The starting design was a nanobody directed at a recombinase domain-containing protein from an Acidobacteriota bacterium. It sat against a largely helical surface, using both its CDR loops and its framework. All structures here were modelled, and every gain, loss or unchanged result is a computed estimate rather than a measurement.

Target sequence: MPTMRVRETVWEPPSPHQLLEKARKGWTLVALEWEREMGPEEAASMGLACDVPFGLRIAANSLTLEEDPKERDVLTAMLDLLVQDDLRFSEIASALNEKGYHRRGGQAWTQSAVFEMLPRVVEVAPTILKSDQWEALKSRL

Starting nanobody: QVQLQESGGGLVQPGGSLRLSCAASGSISSARWMGWYRQPPGKQREWVATIFSVGRTEYADSVKGRFAISRDNAKNTVYLQMNDLKPEDTAVYYCNAYKNNEDSWGQGTQVTVSS

Predicted starting complex, target first:
């Protein structure tokens, strides 16, 4: 037998009486959806769960993404190191750490973290590098 | 999508050697990089080695000097030569390819280094 489903917006949680009346009429409750505005600190914490790309953050009063200046500085420093010399990833990690740059969550850079950032670094490179620098980087990867 | 299949794993004594192969079902010549990861028992997957399209190689410090990554585009195959194997190299080894902004993964091959 086919089923009918309705979605109702409510301004307060349904009372037990309201739920019982729906059940008496043959309805089954299948979902409750909750929403609330997140604070900036909570939104930053949820970034791991929401897969926020490095260099971006959730805007303070919305769910839209904006540039994170501190993380963009890290991406720029990493790109400068990649373009400037044919450094090993361990050397790039050391240079970033010596300059005081951190990964999301405050951890130090490692060679594996540098490697794993490459997809994002390549994605943003055209917006940071001049065209000749971008061409040089492409020729080394 | 590139399908990847590892082979060449097995049981080996410390100090021994193994050569892993990763056969691809699609062309690997356009992959931006290919590489190997490993997952030791009870631990998270860790990066081992990468070969870029231009032939540049990078290695985790723990395997540098003992492992060598190479590729043969005509055979659509990437290799990992593992020498001077140690008990800490025991893991499931996964082949990886990064192509079209996507990662592709093999199913893994077990390497066990035990006396």
């Amino acid at each position: 037998m086919p089923t009918m489903r309705v979605r109702e917006t409510v301004w307060e949680p349904p009372s037990p009486h309201q739920l019982l009346e729906k059940a008496r009429k043959g309805w089954t409750l299948v979902a409750l959806e909750w929403e609330r505005e997140m604070g900036p600190e909570e939104a930053a914490s949820m970034g791991l769960a929401c897969d926020v790309p490095f260099g971006l953050r959730i805007a303070a009063n919305s769910l839209t993404l904006e540039e994170d200046p501190k993380e963009r500085d890290v991406l720029t420093a990493m790109l400068d190191l990649l373009v400037q010399d044919d450094l090993r990833f361990s050397e790039i990690a050391s240079a970033l750490n010596e300059k005081g740059y951190h990964r999301r969550g405050g951890q130090a850079w490692t060679q594996s973290a540098v490697f794993e950032m490459l997809p994002r670094v390549v994605e943003v490179a055209p917006t940071i590098l001049k065209s000749d620098q971008w061409e040089a980087l492409k020729s080394r990867l | 999508q590139v399908q990847l299949q590892e082979s060449g794993g097995g049981l080996v004594q410390p100090g021994g050697s193994l050569r892993l192969s990763c056969a691809a079902s699609g062309s690997i010549s356009s992959a931006r990089w290919m590489g190997w990861y490993r997952q030791p028992p009870g631990k998270q997957r860790e990066w081992v080695a990468t070969i870029f399209s231009v032939g540049r190689t990078e290695y985790a410090d723990s395997v540098k000097g003992r492992f060598a990554i190479s590729r043969d585009n005509a055979k659509n195959t990437v290799y990992l030569q593992m020498n001077d194997l140690k008990p800490e190299d025991t893991a499931v080894y996964y082949c990886n390819a990064y192509k079209n902004n996507e990662d592709s993964w093999g199913q893994g091959t077990q390497v066990t280094v035990s006396s």

Residues are numbered sequentially along each chain, not by an antibody scheme. The binder's Trp33, Tyr37, Trp47, Thr50 and Phe52 surrounded the target's Phe115, while its Arg56 and Glu58 met the target stretch from Asp86 to Phe89. Each candidate was built on the best design so far, called the reference, and compared with it.

Changing the binder's Thr50 to Ala, in CDR2, was predicted to be beneficial. Both side chains lay against the target's Phe115, but alanine is smaller and brings no hydroxyl to that nonpolar ring, which may have let the surfaces settle together. The binder's Tyr37 also gained a hydrogen bond to the target's Glu116, and its Lys64 no longer sat near the like-charged target Arg88. This candidate became the reference.

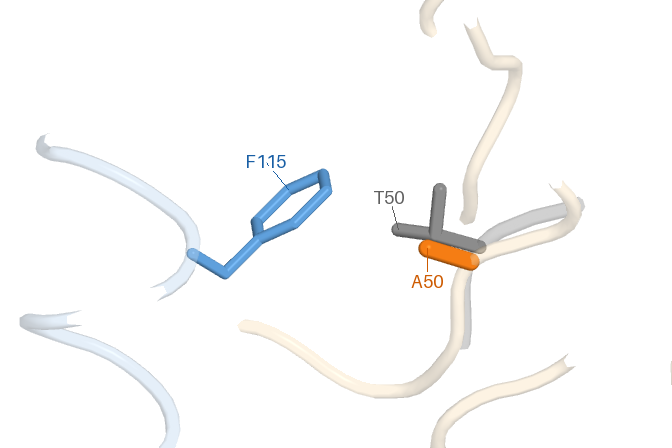
Thr50 to Ala beside Phe115, with the old side chain in gray, the new one in orange and target residues in blue. These views use one predicted model apiece and draw its polar contacts as dashes; the description keeps to bonds found in a majority of the models.

Arg32 to Asp, in CDR1, was predicted to diminish binding. Arginine had rested against the target's Val122, whereas aspartate made no lasting contact. A short, charged side chain probably could not cover this nonpolar spot, and Arg32 stayed.

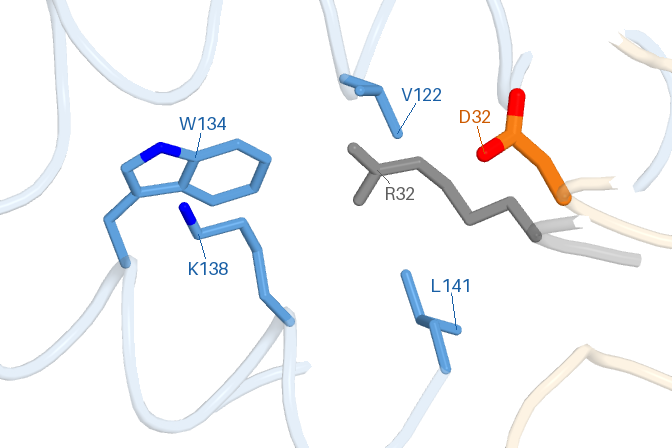
Arg32 to Asp, with the target's Val122, Trp134, Lys138 and Leu141.

The next candidate combined Ser53 to Glu with Tyr59 to Leu, both in CDR2, and was predicted to be advantageous. Serine's hydrogen bond to the backbone of the target's Leu141 gave way to a glancing contact. Position 59 kept its hydrogen bond to the target's Gln111, made through the binder's main chain, and the binder's Arg56 came to lie against the target's Phe89. These contacts do not clearly explain the gain or assign it to either change. Both were carried forward.

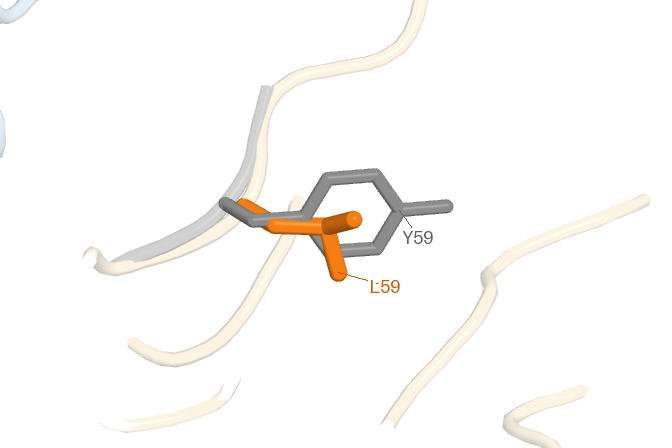
Tyr59 to Leu, with the old binder laid onto the new pose and no target residue near enough to draw.

Replacing Phe52 with Asp in CDR2 was predicted to be severely damaging. The ring had nestled among the target's Phe89, Phe115, Leu118 and Leu141, and without it the binder could not be placed reliably. Aspartate would presumably leave this hydrophobic pocket underfilled and bury a charge in it. The reference was retained.

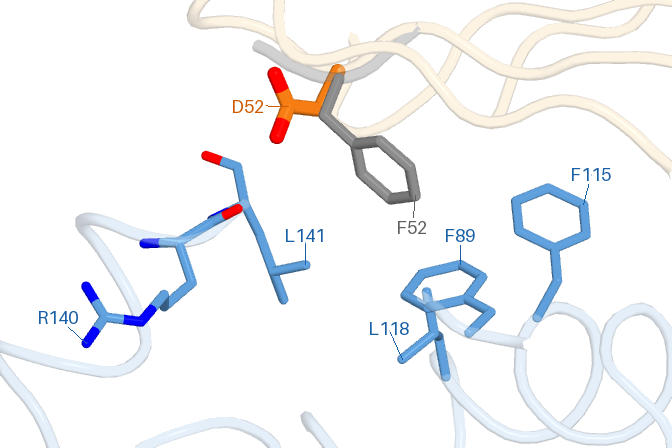
Phe52 to Asp, laid onto the earlier pose among the target's Phe89, Phe115, Leu118 and Leu141.

Arg32 to Trp, together with Leu59 back to Tyr, was predicted to be strongly deleterious. In the reference, Arg32 only grazed the target's Val122 and Leu59 bonded to its Gln111 through the main chain. The candidate had no trustworthy pose, so there were no new contacts to explain the loss or single out either change. The pair was dropped.

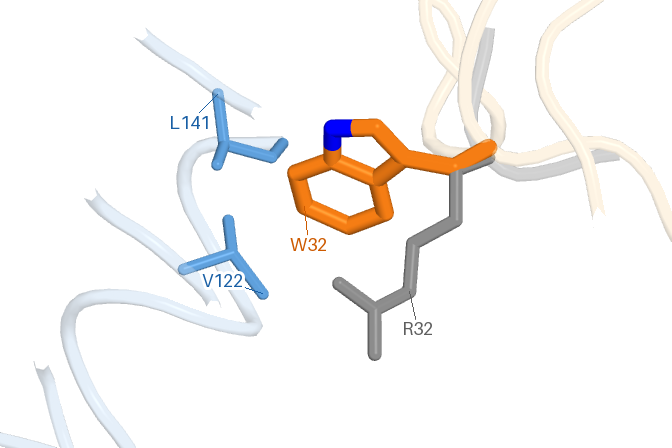
Arg32 to Trp, laid onto the earlier pose near the target's Val122 and Leu141.

Within CDR2, Glu53 to Gln and Arg56 to Ile were together predicted to diminish binding sharply. Position 53 brushed the target's Leu141 as before. Arginine had hydrogen-bonded to the backbones of the target's Leu87 and Arg140 and leaned on its Phe89, while isoleucine merely skimmed Arg140. The binder's Val54 and Glu58 also lost packing against Leu141 and Arg88, respectively. Losing arginine's reach and hydrogen-bond donors seems the likelier cause, though it was not tested alone. Neither change was kept.

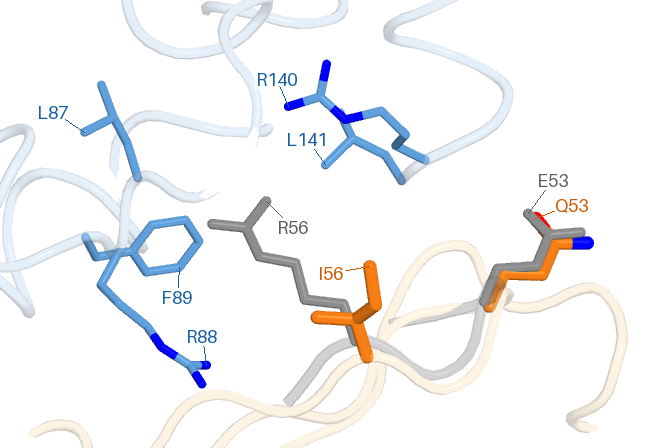
Arg56 to Ile and Glu53 to Gln, with the target's Leu87, Arg88, Phe89, Arg140 and Leu141.

Pairing Arg32 to Trp with Asp103 to Ile, in CDR3, was predicted to boost binding. Where arginine had just reached the target's Val122, the broad indole spread over Val122, Trp134, Lys138 and Leu141. Aspartate had made no stable contact, but isoleucine met the target's Pro119. The binder's Trp33 and Tyr98 also gained contact with Val122. Both changes plausibly extended the buried nonpolar surface, yet Trp32 had also been in the earlier unfavorable pair, so its value may depend on its companions. This became the reference.

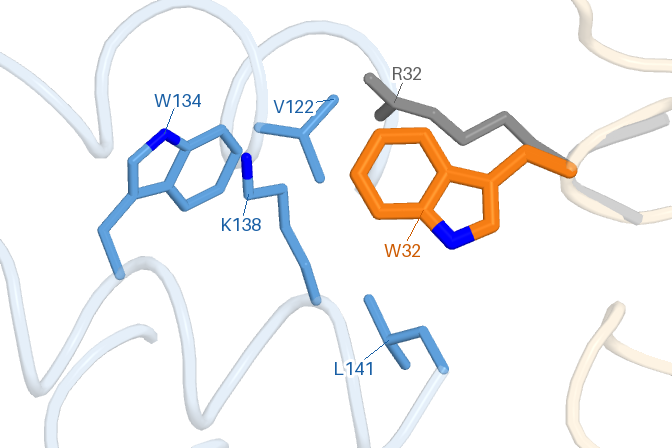
Arg32 to Trp, with the target's Val122, Trp134, Lys138 and Leu141.

A candidate with Trp33 to Tyr in CDR1 and Tyr98 to Ile in CDR3 was predicted to be highly damaging. Trp33 had spanned the target's Phe115, Leu118, Pro119 and Val122, with Tyr98 also covering the last two. No dependable pose remained. Shrinking both side chains may have uncovered too much of this hydrophobic patch, and the reference stood.

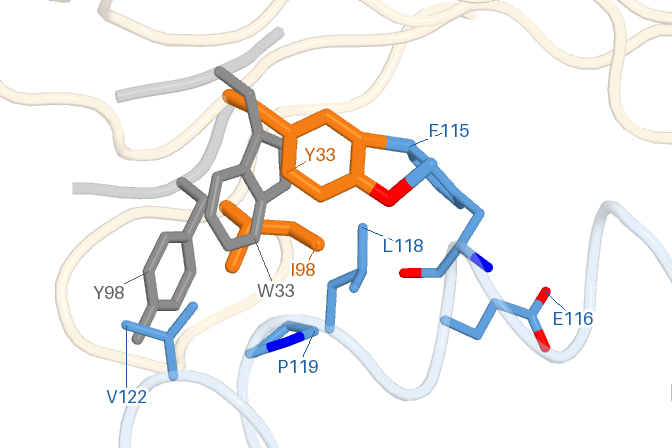
Trp33 to Tyr and Tyr98 to Ile, with the target's Phe115, Leu118, Pro119 and Val122.

Trp33 to Met with Glu58 to Trp, in CDR2, was predicted to be markedly deleterious. Methionine kept the target's Phe115, Leu118 and Pro119 but missed Val122. Glutamate had formed a salt bridge with the target's Arg88 and a hydrogen bond to the Phe89 backbone. Tryptophan lost both, instead bonding to the Leu87 backbone and touching Phe89 and Leu141. The pose shifted, and the binder's Trp32 left Trp134, Lys138 and Leu141. The new contacts apparently could not compensate, and the candidate was set aside.

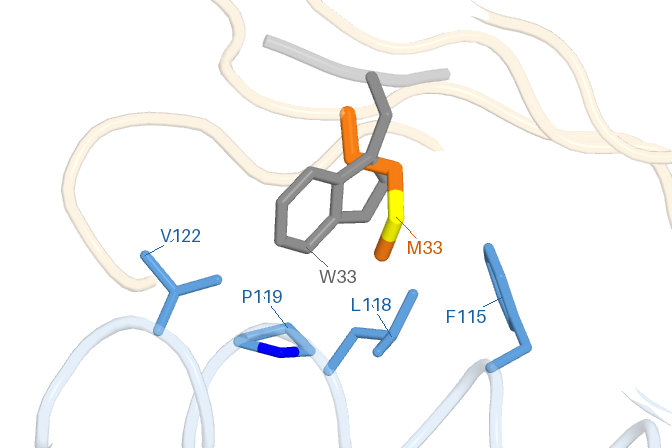
Trp33 to Met, with the target's Phe115, Leu118, Pro119 and Val122.

Thr57 to Ile in CDR2, combined with Ile103 to Leu, was predicted to be tolerated, with little net effect. Position 57 kept its main-chain hydrogen bond to the target's Arg88, while leucine lost isoleucine's contact with Pro119. The binder's Trp32 traded Trp134 and Lys138 for Leu118 and Pro119, its Trp33 lost Leu118, and its Arg56 gained a salt bridge to Asp86. Gains and losses may have cancelled. The reference was unchanged.

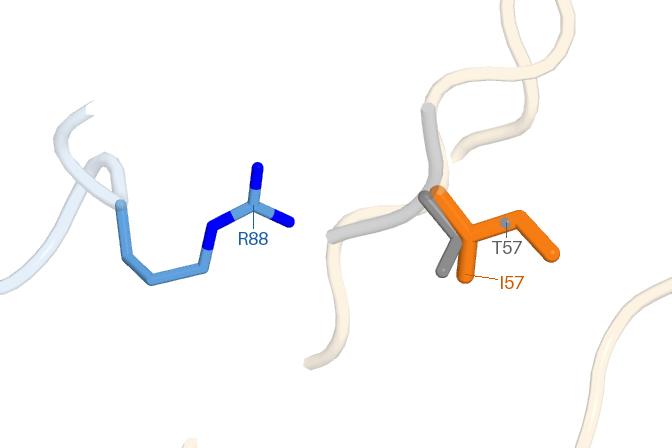
Thr57 to Ile, with the target's Arg88.

On its own, Leu59 to His was predicted to be neutral. The hydrogen bond to the target's Gln111 persisted, as expected for one made by the binder's main chain. Leu59 was retained.

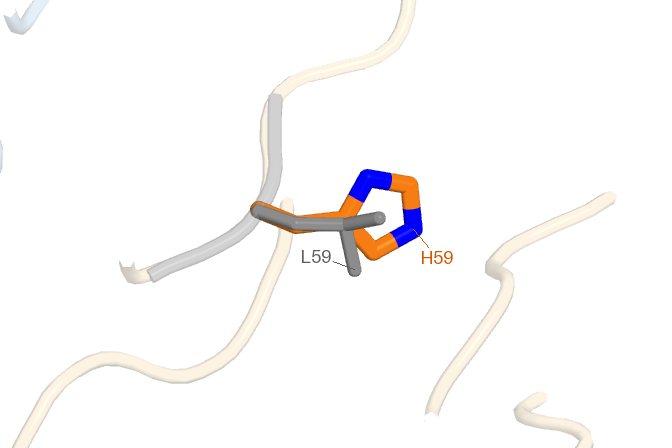
Leu59 to His, with no target residue close enough to show.

Changing Arg56 to Met and Glu58 to Arg was predicted to diminish binding greatly. The original pair had bonded to the backbones of the target's Leu87 and Phe89, with Glu58 also bridging to Arg88. The candidate could not be positioned with confidence. Methionine lacks arginine's donors, and a positive charge at 58 would probably repel Arg88. Both changes were discarded.

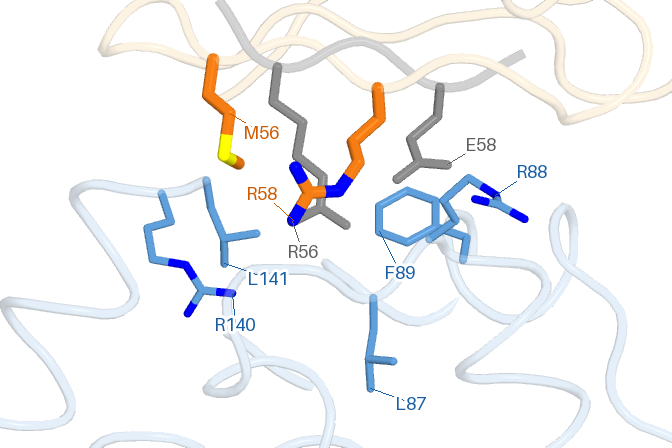
Arg56 to Met and Glu58 to Arg, with the target's Leu87, Arg88 and Phe89.

For Trp32 to Tyr with Phe52 to Pro, the predicted effect was very damaging. Tyrosine held the target's Val122 and Leu141 but not Trp134 or Lys138. Proline lost the pocket contacts and only brushed Arg140. The binder's Trp33 slipped off Pro119 and Val122, and its Val54 lost a main-chain hydrogen bond to Leu141. Proline may have both vacated the pocket and distorted CDR2. The reference remained.

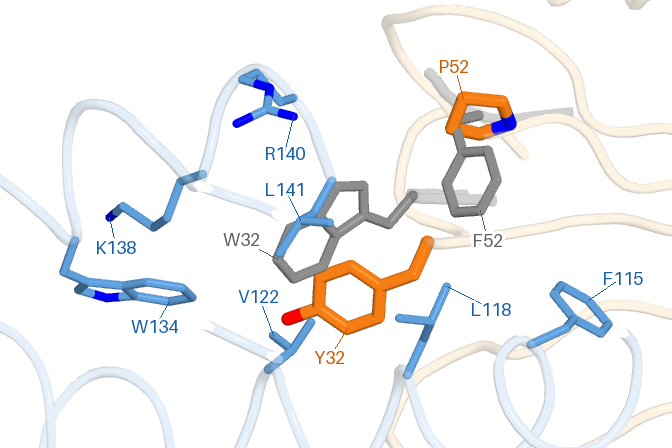
Trp32 to Tyr and Phe52 to Pro, with the target's Phe115, Leu118, Val122, Trp134 and Leu141.

Val54 to Tyr and Glu58 to Ser, both in CDR2, were predicted to be strongly deleterious together. Valine had fitted against the target's Ser139, Arg140 and Leu141, whereas tyrosine made only fleeting contacts and lost the backbone bond. Serine still touched Phe89 but gave up the hydrogen bond there and the salt bridge to Arg88. The pose shifted, perhaps because both CDR2 anchors had loosened. Neither change was adopted.

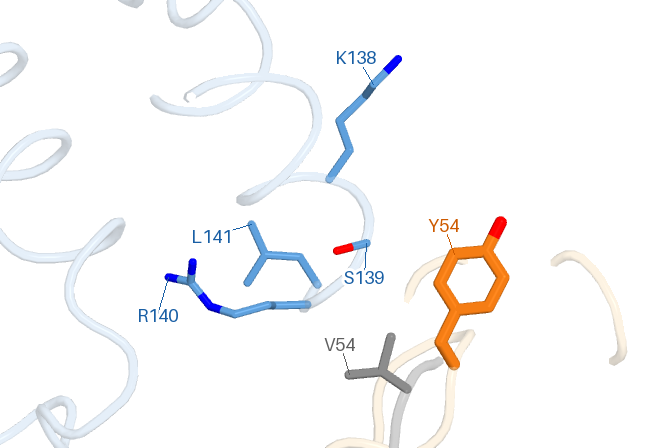
Val54 to Tyr, with the target's Lys138, Ser139, Arg140 and Leu141.

Trp32 to Tyr alongside Phe52 to Tyr was predicted to diminish binding substantially. Tyr32 reached only the target's Val122. Tyr52 kept Phe89, Leu118 and Leu141 but lost Phe115, and the binder's Val54 again lost its bond to Leu141. The added hydroxyl may suit the pocket poorly, although the smaller ring at 32 could also be responsible. The reference was kept.

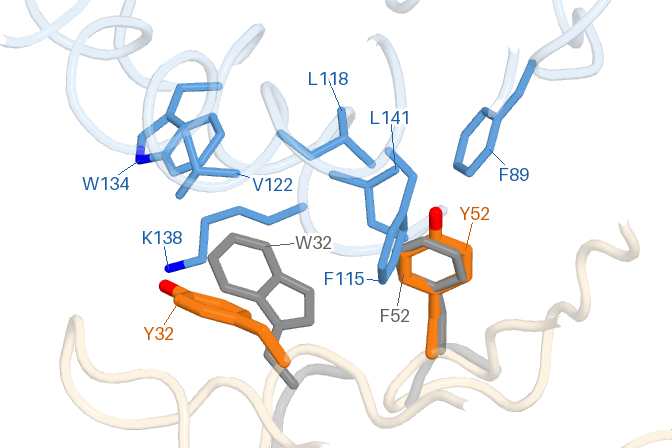
Phe52 to Tyr and Trp32 to Tyr, with the target's Phe89, Phe115, Leu118, Val122 and Leu141.

The best design overall carried Arg32 to Trp, Thr50 to Ala, Ser53 to Glu, Tyr59 to Leu and Asp103 to Ile. Its interface was modelled with confidence, and it was predicted to bind far better than the start.

Final nanobody: QVQLQESGGGLVQPGGSLRLSCAASGSISSAWWMGWYRQPPGKQREWVAAIFEVGRTELADSVKGRFAISRDNAKNTVYLQMNDLKPEDTAVYYCNAYKNNEISWGQGTQVTVSS

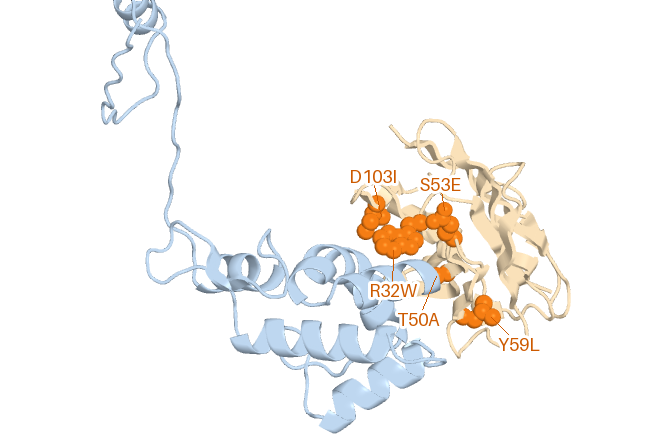
The final complex, with the target in pale blue, the binder in pale orange and side chains differing from the start as orange spheres.

For this target, the predictions favor broad hydrophobic coverage. They favor Phe52 in the pocket formed by the target's Phe89, Phe115, Leu118 and Leu141, with a small Ala50 beside Phe115. The binder's Trp33 and Tyr98 cover Pro119 and Val122, and Trp32, gained together with Ile103, extends that coverage toward Trp134. At the edges, they favor compact Val54 against Leu141, long Arg56 bonding to the target's backbone, and acidic Glu58 facing Arg88. Positions 57 and 59 bond through their main chains and appear more permissive, though Tyr59 featured in a strongly unfavorable pair.

The clearest thing to avoid is aspartate at 52 or 32, as each was predicted to be damaging alone. On the less certain evidence of paired changes, the predictions also disfavor smaller side chains at 32, 33 and 98, proline or tyrosine at 52, bulk at 54, and removal of Arg56 or Glu58.